# Designing a minibinder for a cupin domain

The starting design is an 84-residue minibinder that sits against a cupin type-2 domain-containing protein from Rhodospirillales. All structures and binding outcomes here are computed, not measured in a laboratory.

Target sequence: MERRSLPGTGASLKHIVIKAGTAAPRHNHPQEQFVIVVEGRALLTCEAGPVDLRPGMVIRFDPGAWHSADFVEDTVLIEVTLNPAG

Starting design: GKSYDIIYDNSKIILILEKEEKPDTVIYTIKIYYGGKLFLTLILLANKPLSKKELAEKIIRMLRIVLEATDDEELKEVIKEILQ

Computed backbone of the complex, before any changes:
């Protein structure tokens, strides 16, 4: 996992490589988060129901929004997590 | 229910907003076409409907985040054109 901060934003960025068959259990967090799918495929479950995430998709989660994912392929994500608005 | 609307169109770039309202959630999907091809899809999950201004601000914010985060130079150029 590769991590860096975006200058001047209070954001953190994670470059994540995930093996096929991995499950991310249901969770939430107080930070607004953006997930950019670079490669692979994930079946996301969230309050809105299932979302089939593929390369070229970017999904935004409100602060506190729960989600889980099943990674059906080896997947490369970029997660951008922002500090709560204050 | 589902609906959609064209929210930006400048001969090369078309943004299509799809809105699906569910009991406790609204899904906004913004499909960005460049030269007739789907280039980027933005998905916004909200716990309440957003005003046009709020939605536009969030779309711009998402585009700036992607611009800063991606190593794809072609994608960067498309996003820059949208944001200019």
């Amino acid at each position: 996992m590769e991590r860096r901060s975006l200058p001047g934003t209070g954001a953190s960025l994670k470059h994540i490589v995930i093996k096929a068959g991995t499950a991310a259990p249901r969770h939430n967090h107080p930070q607004e988060q953006f997930v950019i799918v670079v490669e692979g495929r994930a079946l996301l479950t969230c309050e809105a129901g299932p979302v089939d995430l593929r390369p070229g998709m970017v999904i935004r989660f409100d602060p506190g929004a729960w989600h889980s994912a099943d990674f059906v392929e080896d997947t490369v994500l970029i997660e951008v997590t922002l500090n709560p608005a204050g | 229910g589902k609906s959609y609307d064209i929210i930006y169109d400048n001969s090369k770039i078309i943004l299509i907003l799809e809105k699906e309202e569910k009991p406790d959630t609204v899904i906004y999907t913004i499909k960005i076409y460049y030269g007739g091809k789907l280039f980027l899809t933005l998905i916004l999950l909200a716990n309440k409907p957003l005003s046009k201004k709020e939605l536009a601000e969030k779309i711009i914010r998402m585009l700036r985040i992607v611009l800063e985060a991606t190593d794809d130079e072609e994608l960067k150029e498309v996003i820059k054109e949208i944001l200019q």

The binder's fourth strand pairs with a target strand, Thr41 and Ile43 forming backbone hydrogen bonds along target Gly56, Val58 and Arg60. Its first helix lays Met62, Ile65 and Val66 over a hydrophobic patch of target Phe34, Ile36, Val58 and Val80, while Arg61 forms a salt bridge with target Glu32.

Residues are the binder's unless marked as the target's. Each design is built from and compared with the working design, the best so far.

## 1. Leu42→Gln + Val66→Met

Determine whether this variant is expected to retain, exceed or fall short of the starting design's binding.

Prediction: It falls far short. No reliable complex emerges. Both original side chains touch target Val58, so a polar glutamine or longer methionine may disturb that hydrophobic fit.

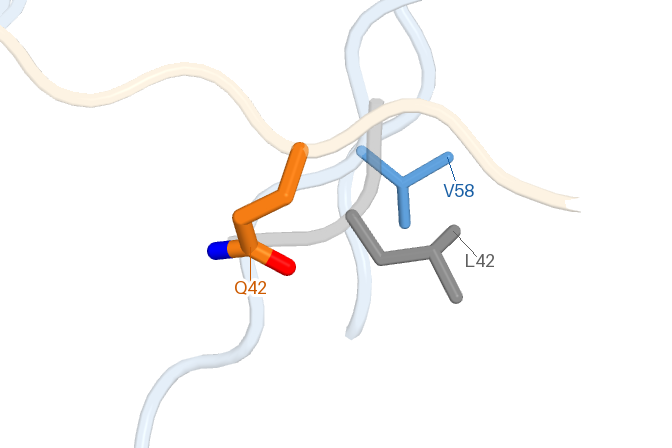
Leu42→Gln near target Val58, with the old side chain gray, the new one orange and target residues blue. In every panel, a dashed line is a polar contact in that particular model; only those that persist from model to model count as bonds in the text.

## 2. Asp24→Asn + Ala69→His

Is this variant a predicted improvement over the working design?

Prediction: No, it is a large step backward. Asn24 removes a like-charge pairing with target Glu47, and His69 presses against target Leu13 and Ile78, which alanine only grazed. However, Val66 loses target Ile36. Histidine may be too bulky for this nonpolar corner.

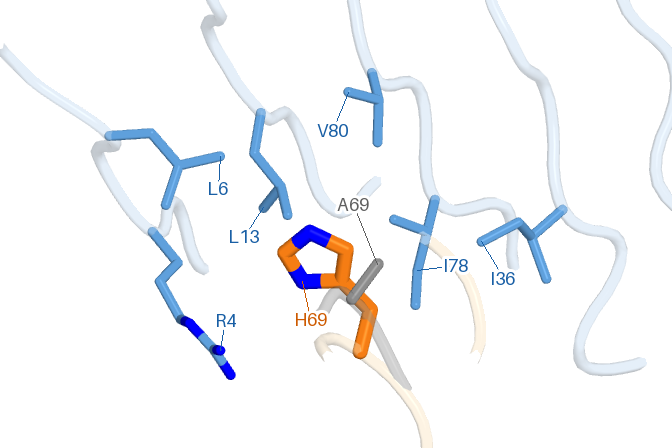
Ala69→His among target Leu13, Ile36, Ile78 and Val80.

## 3. Thr25→Val + Ala69→Met

Is this variant predicted to be the better binder?

Prediction: No, it is predicted to be far worse. Its placement is uncertain. Valine removes the hydroxyl from a strand position touching target Ala48, while methionine again enlarges helix position 69, possibly crowding the target.

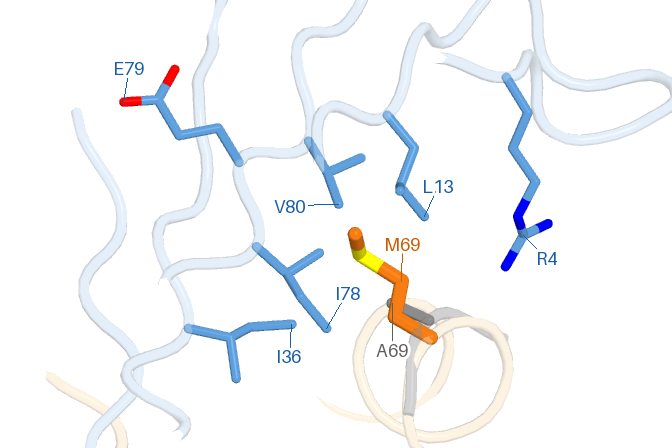
Ala69→Met laid onto the earlier pose, near target Leu13, Ile36 and Ile78.

## 4. Thr25→Lys + Val66→Asp

Does this pair strengthen modelled binding?

Prediction: No, it weakens greatly. The model finds no convincing arrangement. Aspartate would put a charge against hydrophobic target Ile36 and Val58, and lysine may be too long beside target Ala48.

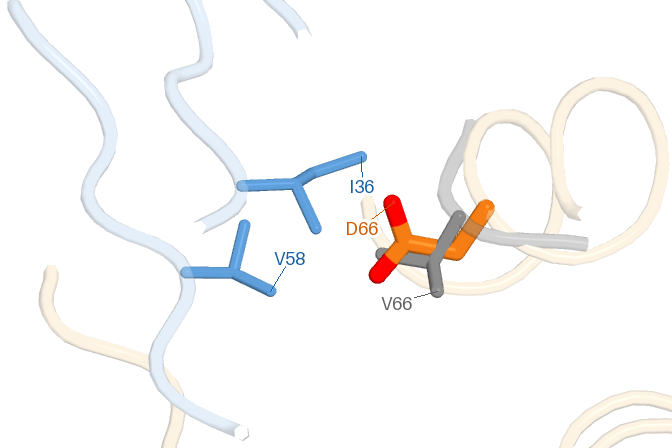
Val66→Asp laid onto the earlier pose, beside target Ile36 and Val58.

## 5. Leu44→Val + Val66→Ile

Determine how this variant's expected binding compares with the working design's.

Prediction: It falls far short. Although both substitutions are conservative, docking becomes unreliable. Valine may reach target Arg60 less well than leucine, or position 66 may lack room for another carbon.

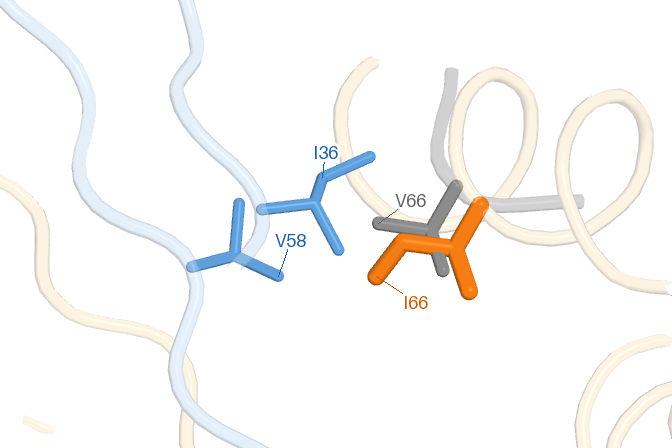
Val66→Ile beside target Ile36 and Val58.

## 6. Ile43→Lys + Arg61→Trp

Is this variant an improvement in predicted binding?

Prediction: No, it is a major setback. No dependable structure results. Lysine brings charge to the paired strand where isoleucine met target Ile59. Tryptophan gives up the salt bridge to target Glu32 and may crowd target Phe34.

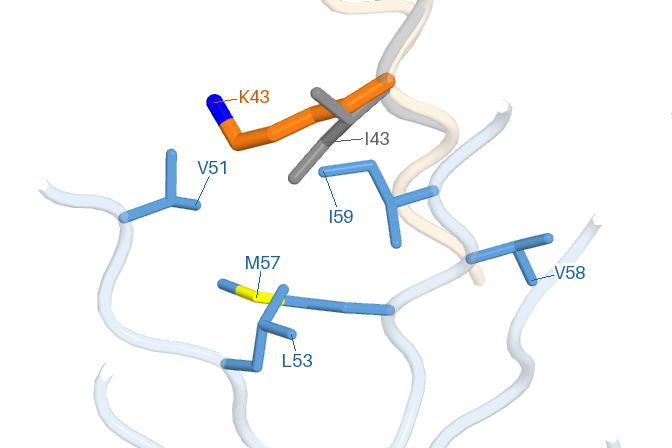
Ile43→Lys laid onto the earlier pose, near target Met57, Val58 and Ile59.

## 7. Val66→Ile + Ala69→Leu

Is this variant predicted to beat the working design?

Prediction: No, it is predicted to be much worse. The complex is poorly defined. Both substitutions enlarge the helix face near target Ile36, suggesting that hydrophobic character cannot make up for limited space.

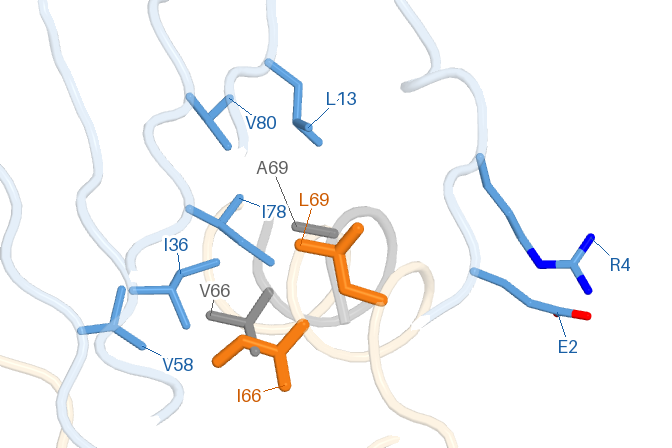
Ala69→Leu and Val66→Ile near target Leu13, Ile36, Val58 and Ile78.

## 8. Leu40→Glu + Ile65→Glu

Do these substitutions raise computed affinity?

Prediction: No, it drops sharply. The binder has no clear placement. Leu40 only brushes the target, but Ile65 rests against target Phe34 and Val80, where burying a carboxylate is probably costly.

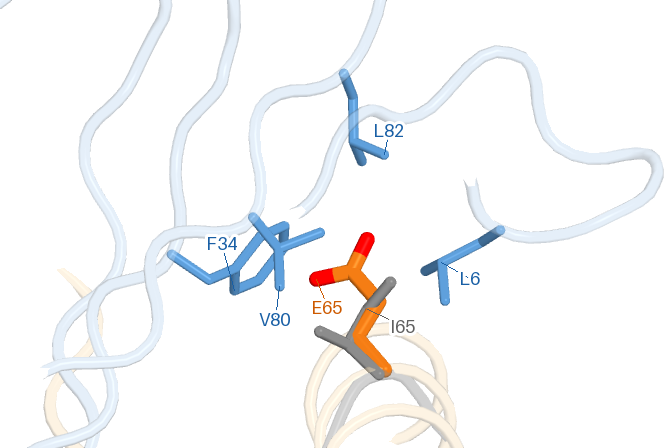
Ile65→Glu laid onto the earlier pose, near target Phe34, Val80 and Leu82.

## 9. Leu44→Ile + Arg61→Thr

Determine whether this variant's modelled binding retains, exceeds or falls short of the working design's.

Prediction: It exceeds it. Ile44 keeps the contact with target Arg60, and its branched shape suits a strand. Thr61 still touches target Phe34, while Lys58 takes over the salt bridge to target Glu32. Asn47 gains a hydrogen bond with target Asp62 and Met62 reaches target Ile59, although Val66 loses its contacts. The smaller residue at 61 may let the helix settle differently. Both substitutions enter the working design.

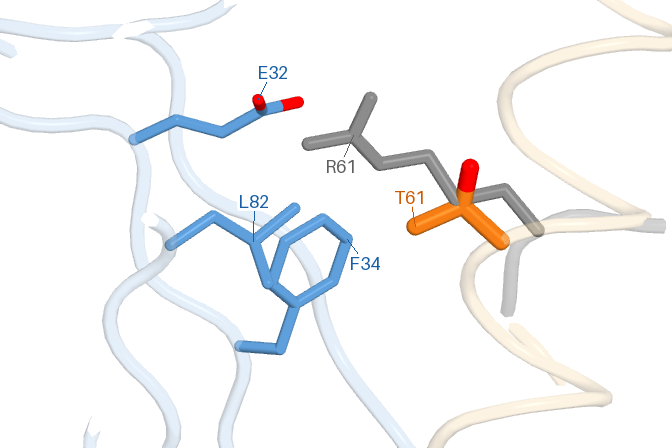
Arg61→Thr near target Glu32, Phe34 and Leu82.

## 10. Ile44→Tyr + Thr61→Trp

Is this variant an expected improvement?

Prediction: No, it is a large step backward. No trustworthy complex forms in the model. Aromatic rings may overfill the spaces beside target Arg60 and Phe34, and tryptophan at 61 also accompanied a large loss in design 6.

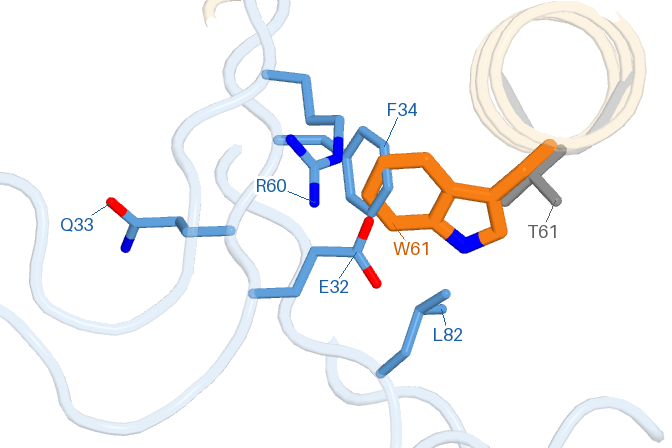
Thr61→Trp laid onto the earlier pose, near target Glu32, Phe34 and Arg60.

## 11. Leu40→Gln + Leu45→Phe

Is this variant predicted to bind more tightly?

Prediction: No, it is predicted to be far weaker. Its docking is unresolved. Leu45 fits against target Cys46, Ile59 and Phe61, where a rigid ring may not. Gln40 also makes the interface edge more polar.

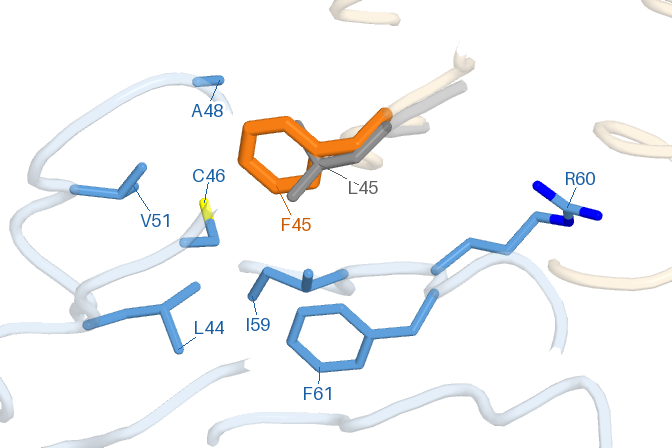
Leu45→Phe near target Cys46, Ile59 and Phe61.

## 12. Leu40→Met + Lys58→Gln

Does this pair improve predicted binding?

Prediction: No, binding is worse. Met40 makes fuller contact with target Val58, and Val66 regains its contacts. Gln58 replaces repulsion from target Arg60 with a hydrogen bond but gives up the salt bridge to target Glu32. These mixed changes do not clearly explain the decline.

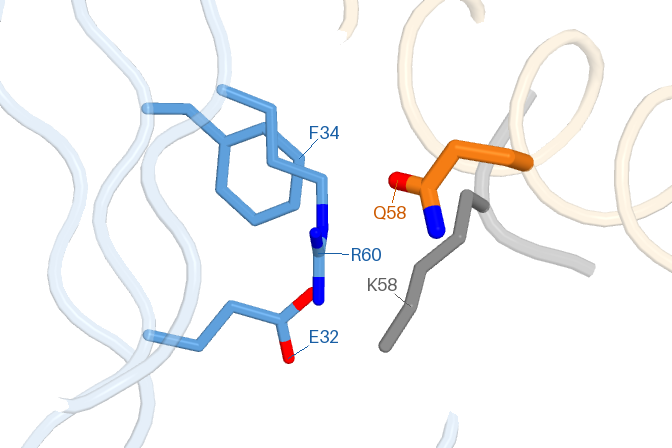
Lys58→Gln near target Glu32, Phe34 and Arg60.

## 13. Lys58→His + Glu74→Lys

Determine where this variant's computed binding stands against the working design's.

Prediction: It exceeds it. His58 also trades the salt bridge and repulsion for a hydrogen bond to target Arg60. Position 74, in the second helix, has no lasting target contact before or after. Since glutamine made the same trade, that bond alone cannot explain the gain; the ring's shape or the partner substitutions may matter. Both changes are carried forward.

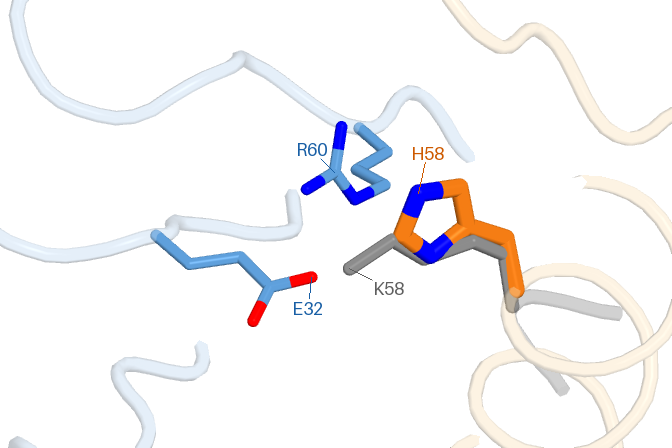
Lys58→His near target Glu32 and Arg60.

## 14. Thr25→Leu + Glu57→Gln

Is this variant a modelled improvement?

Prediction: No, it is a substantial setback. Leu25 touches target Glu47 and Ala48 just as threonine did, and helix position 57 still makes no steady contact. The contacts leave the loss unexplained.

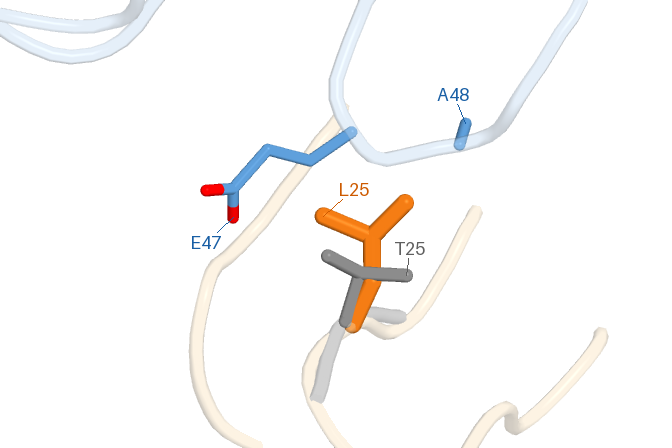
Thr25→Leu beside target Glu47 and Ala48.

## 15. Leu42→Ile + Asn47→Gln

Is this variant predicted to be the stronger binder?

Prediction: No, it is predicted to be much weaker. No credible arrangement appears. Isoleucine reshapes the contact with target Val58, and the longer glutamine may unsettle the loop that hydrogen-bonds to target Asp62.

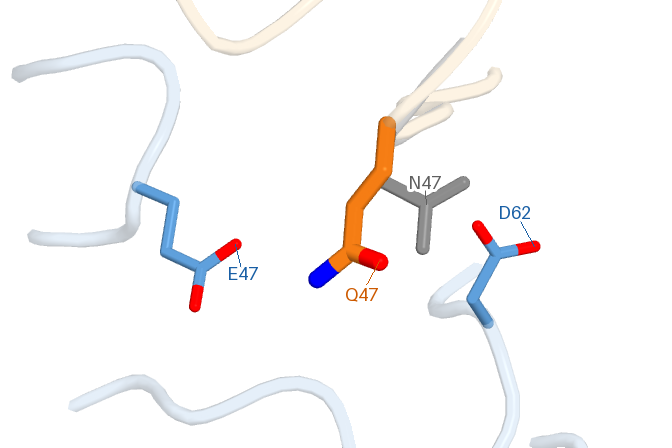
Asn47→Gln laid onto the earlier pose, near target Glu47 and Asp62.

## 16. Leu45→Arg + Arg64→Asn

Does expected binding rise with these substitutions?

Prediction: No, it falls steeply. Arg45 touches target Cys46 and Ala48 but loses target Ile59, Phe61 and the backbone pairing with target Arg60. Position 64 has no steady contact either way, so a charge in the hydrophobic site at 45 is the likelier cause.

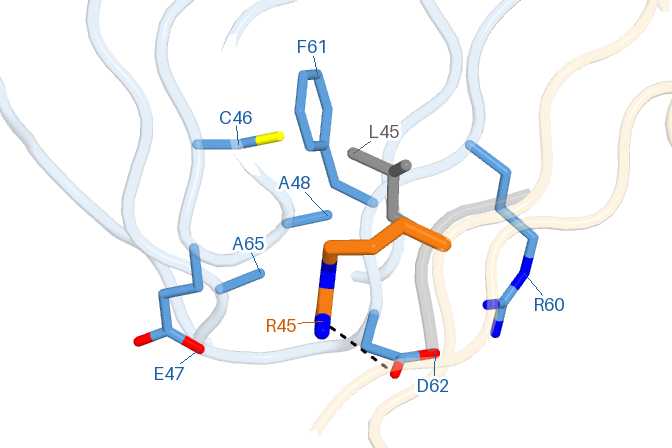
Leu45→Arg near target Cys46, Ala48, Arg60 and Phe61.

## 17. Lys22→Asn + Glu57→Met

Determine whether this variant is expected to retain, exceed or fall short of the working design's binding.

Prediction: It roughly retains it. Asn22, on the second strand, loses lysine's hydrogen bond to the backbone of target Ala48, and Met57 forms no lasting contact. That bond appears dispensable. The working design stays unchanged.

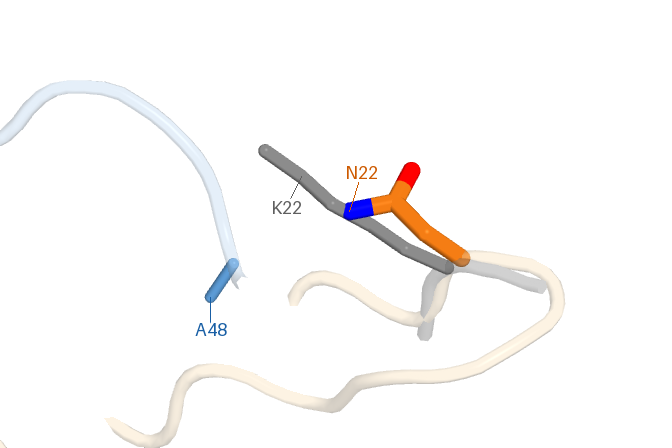
Lys22→Asn beside target Ala48.

## 18. Thr25→Ala + Leu45→Ile

Is this variant a predicted improvement?

Prediction: Yes, it is an improvement. Ala25 still touches target Glu47 and Ala48. Ile45 preserves leucine's hydrophobic contacts and extends backbone pairing to target Asp62. Asn47 gains a hydrogen bond to the backbone of target Pro63, and Ile43 reaches target Met57, though Lys22 loses its hydrogen bond. Together, a smaller side chain and a strand-favoring one may allow closer seating. Both are kept.

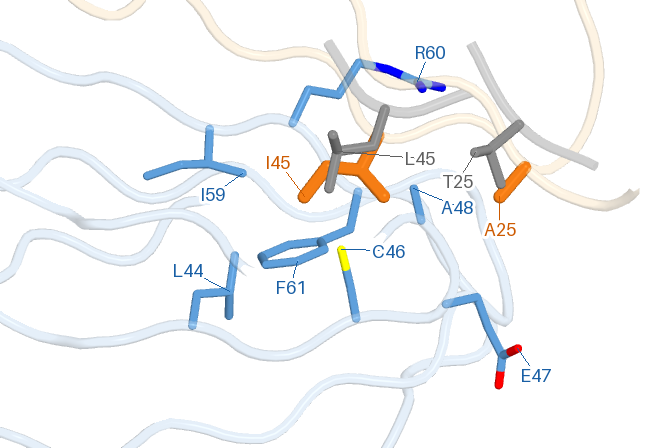
Leu45→Ile and Thr25→Ala near target Cys46, Glu47, Ala48, Ile59 and Phe61.

## 19. Leu42→Met + Ile44→His

Is this variant predicted to be the better binder?

Prediction: No, it is predicted to be far worse. His44 keeps target Arg60 and adds a hydrogen bond to target Asp62, but Met42 largely lets go of target Val58, and Thr41 loses its backbone bond to target Gly56. Loosened strand pairing may outweigh the new bond.

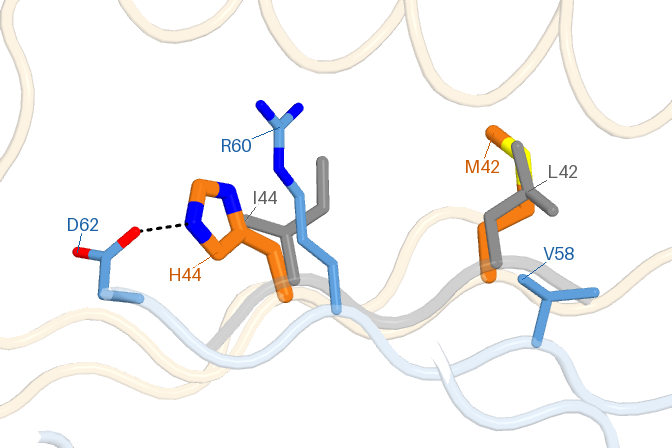
Ile44→His and Leu42→Met near target Val58, Arg60 and Asp62.

## The final design

Design 18 is the best overall, with a confidently modelled interface and far better predicted binding than the start. It carries Thr25→Ala + Leu44→Ile + Leu45→Ile + Lys58→His + Arg61→Thr + Glu74→Lys.

Final sequence: GKSYDIIYDNSKIILILEKEEKPDAVIYTIKIYYGGKLFLTLIIIANKPLSKKELAEHIITMLRIVLEATDDEKLKEVIKEILQ

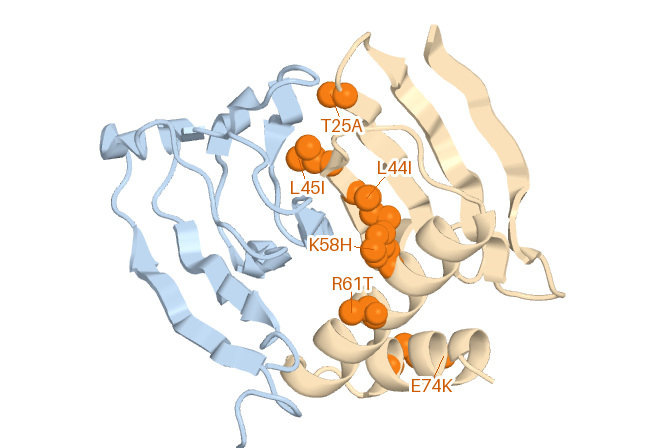
The final complex, with the target pale blue, the binder pale orange and side chains that differ from the start as orange spheres.

## What this target wants

Substitutions came in pairs, so individual preferences are inferences. The predictions favor an unbroken strand pairing from Thr41 to Ile45 along target Gly56 to Asp62, with Asn47 securing its end. Aliphatic side chains suit this strand: leucine at 42 against target Val58, and isoleucine at 43, 44 and 45 against target Ile59, Arg60 and Phe61.

On the helix, they favor hydrophobic Met62 and Ile65 over target Phe34, compact threonine at 61, and histidine at 58 beside target Arg60. Small alanine suits position 25 against target Glu47 and Ala48.

The predictions disfavor charges at 43, 45, 65 and 66, rings at 44, 45 and 61, and anything larger than Val66 or Ala69. Added contacts count for little when the strand pairing or hydrophobic fit suffers.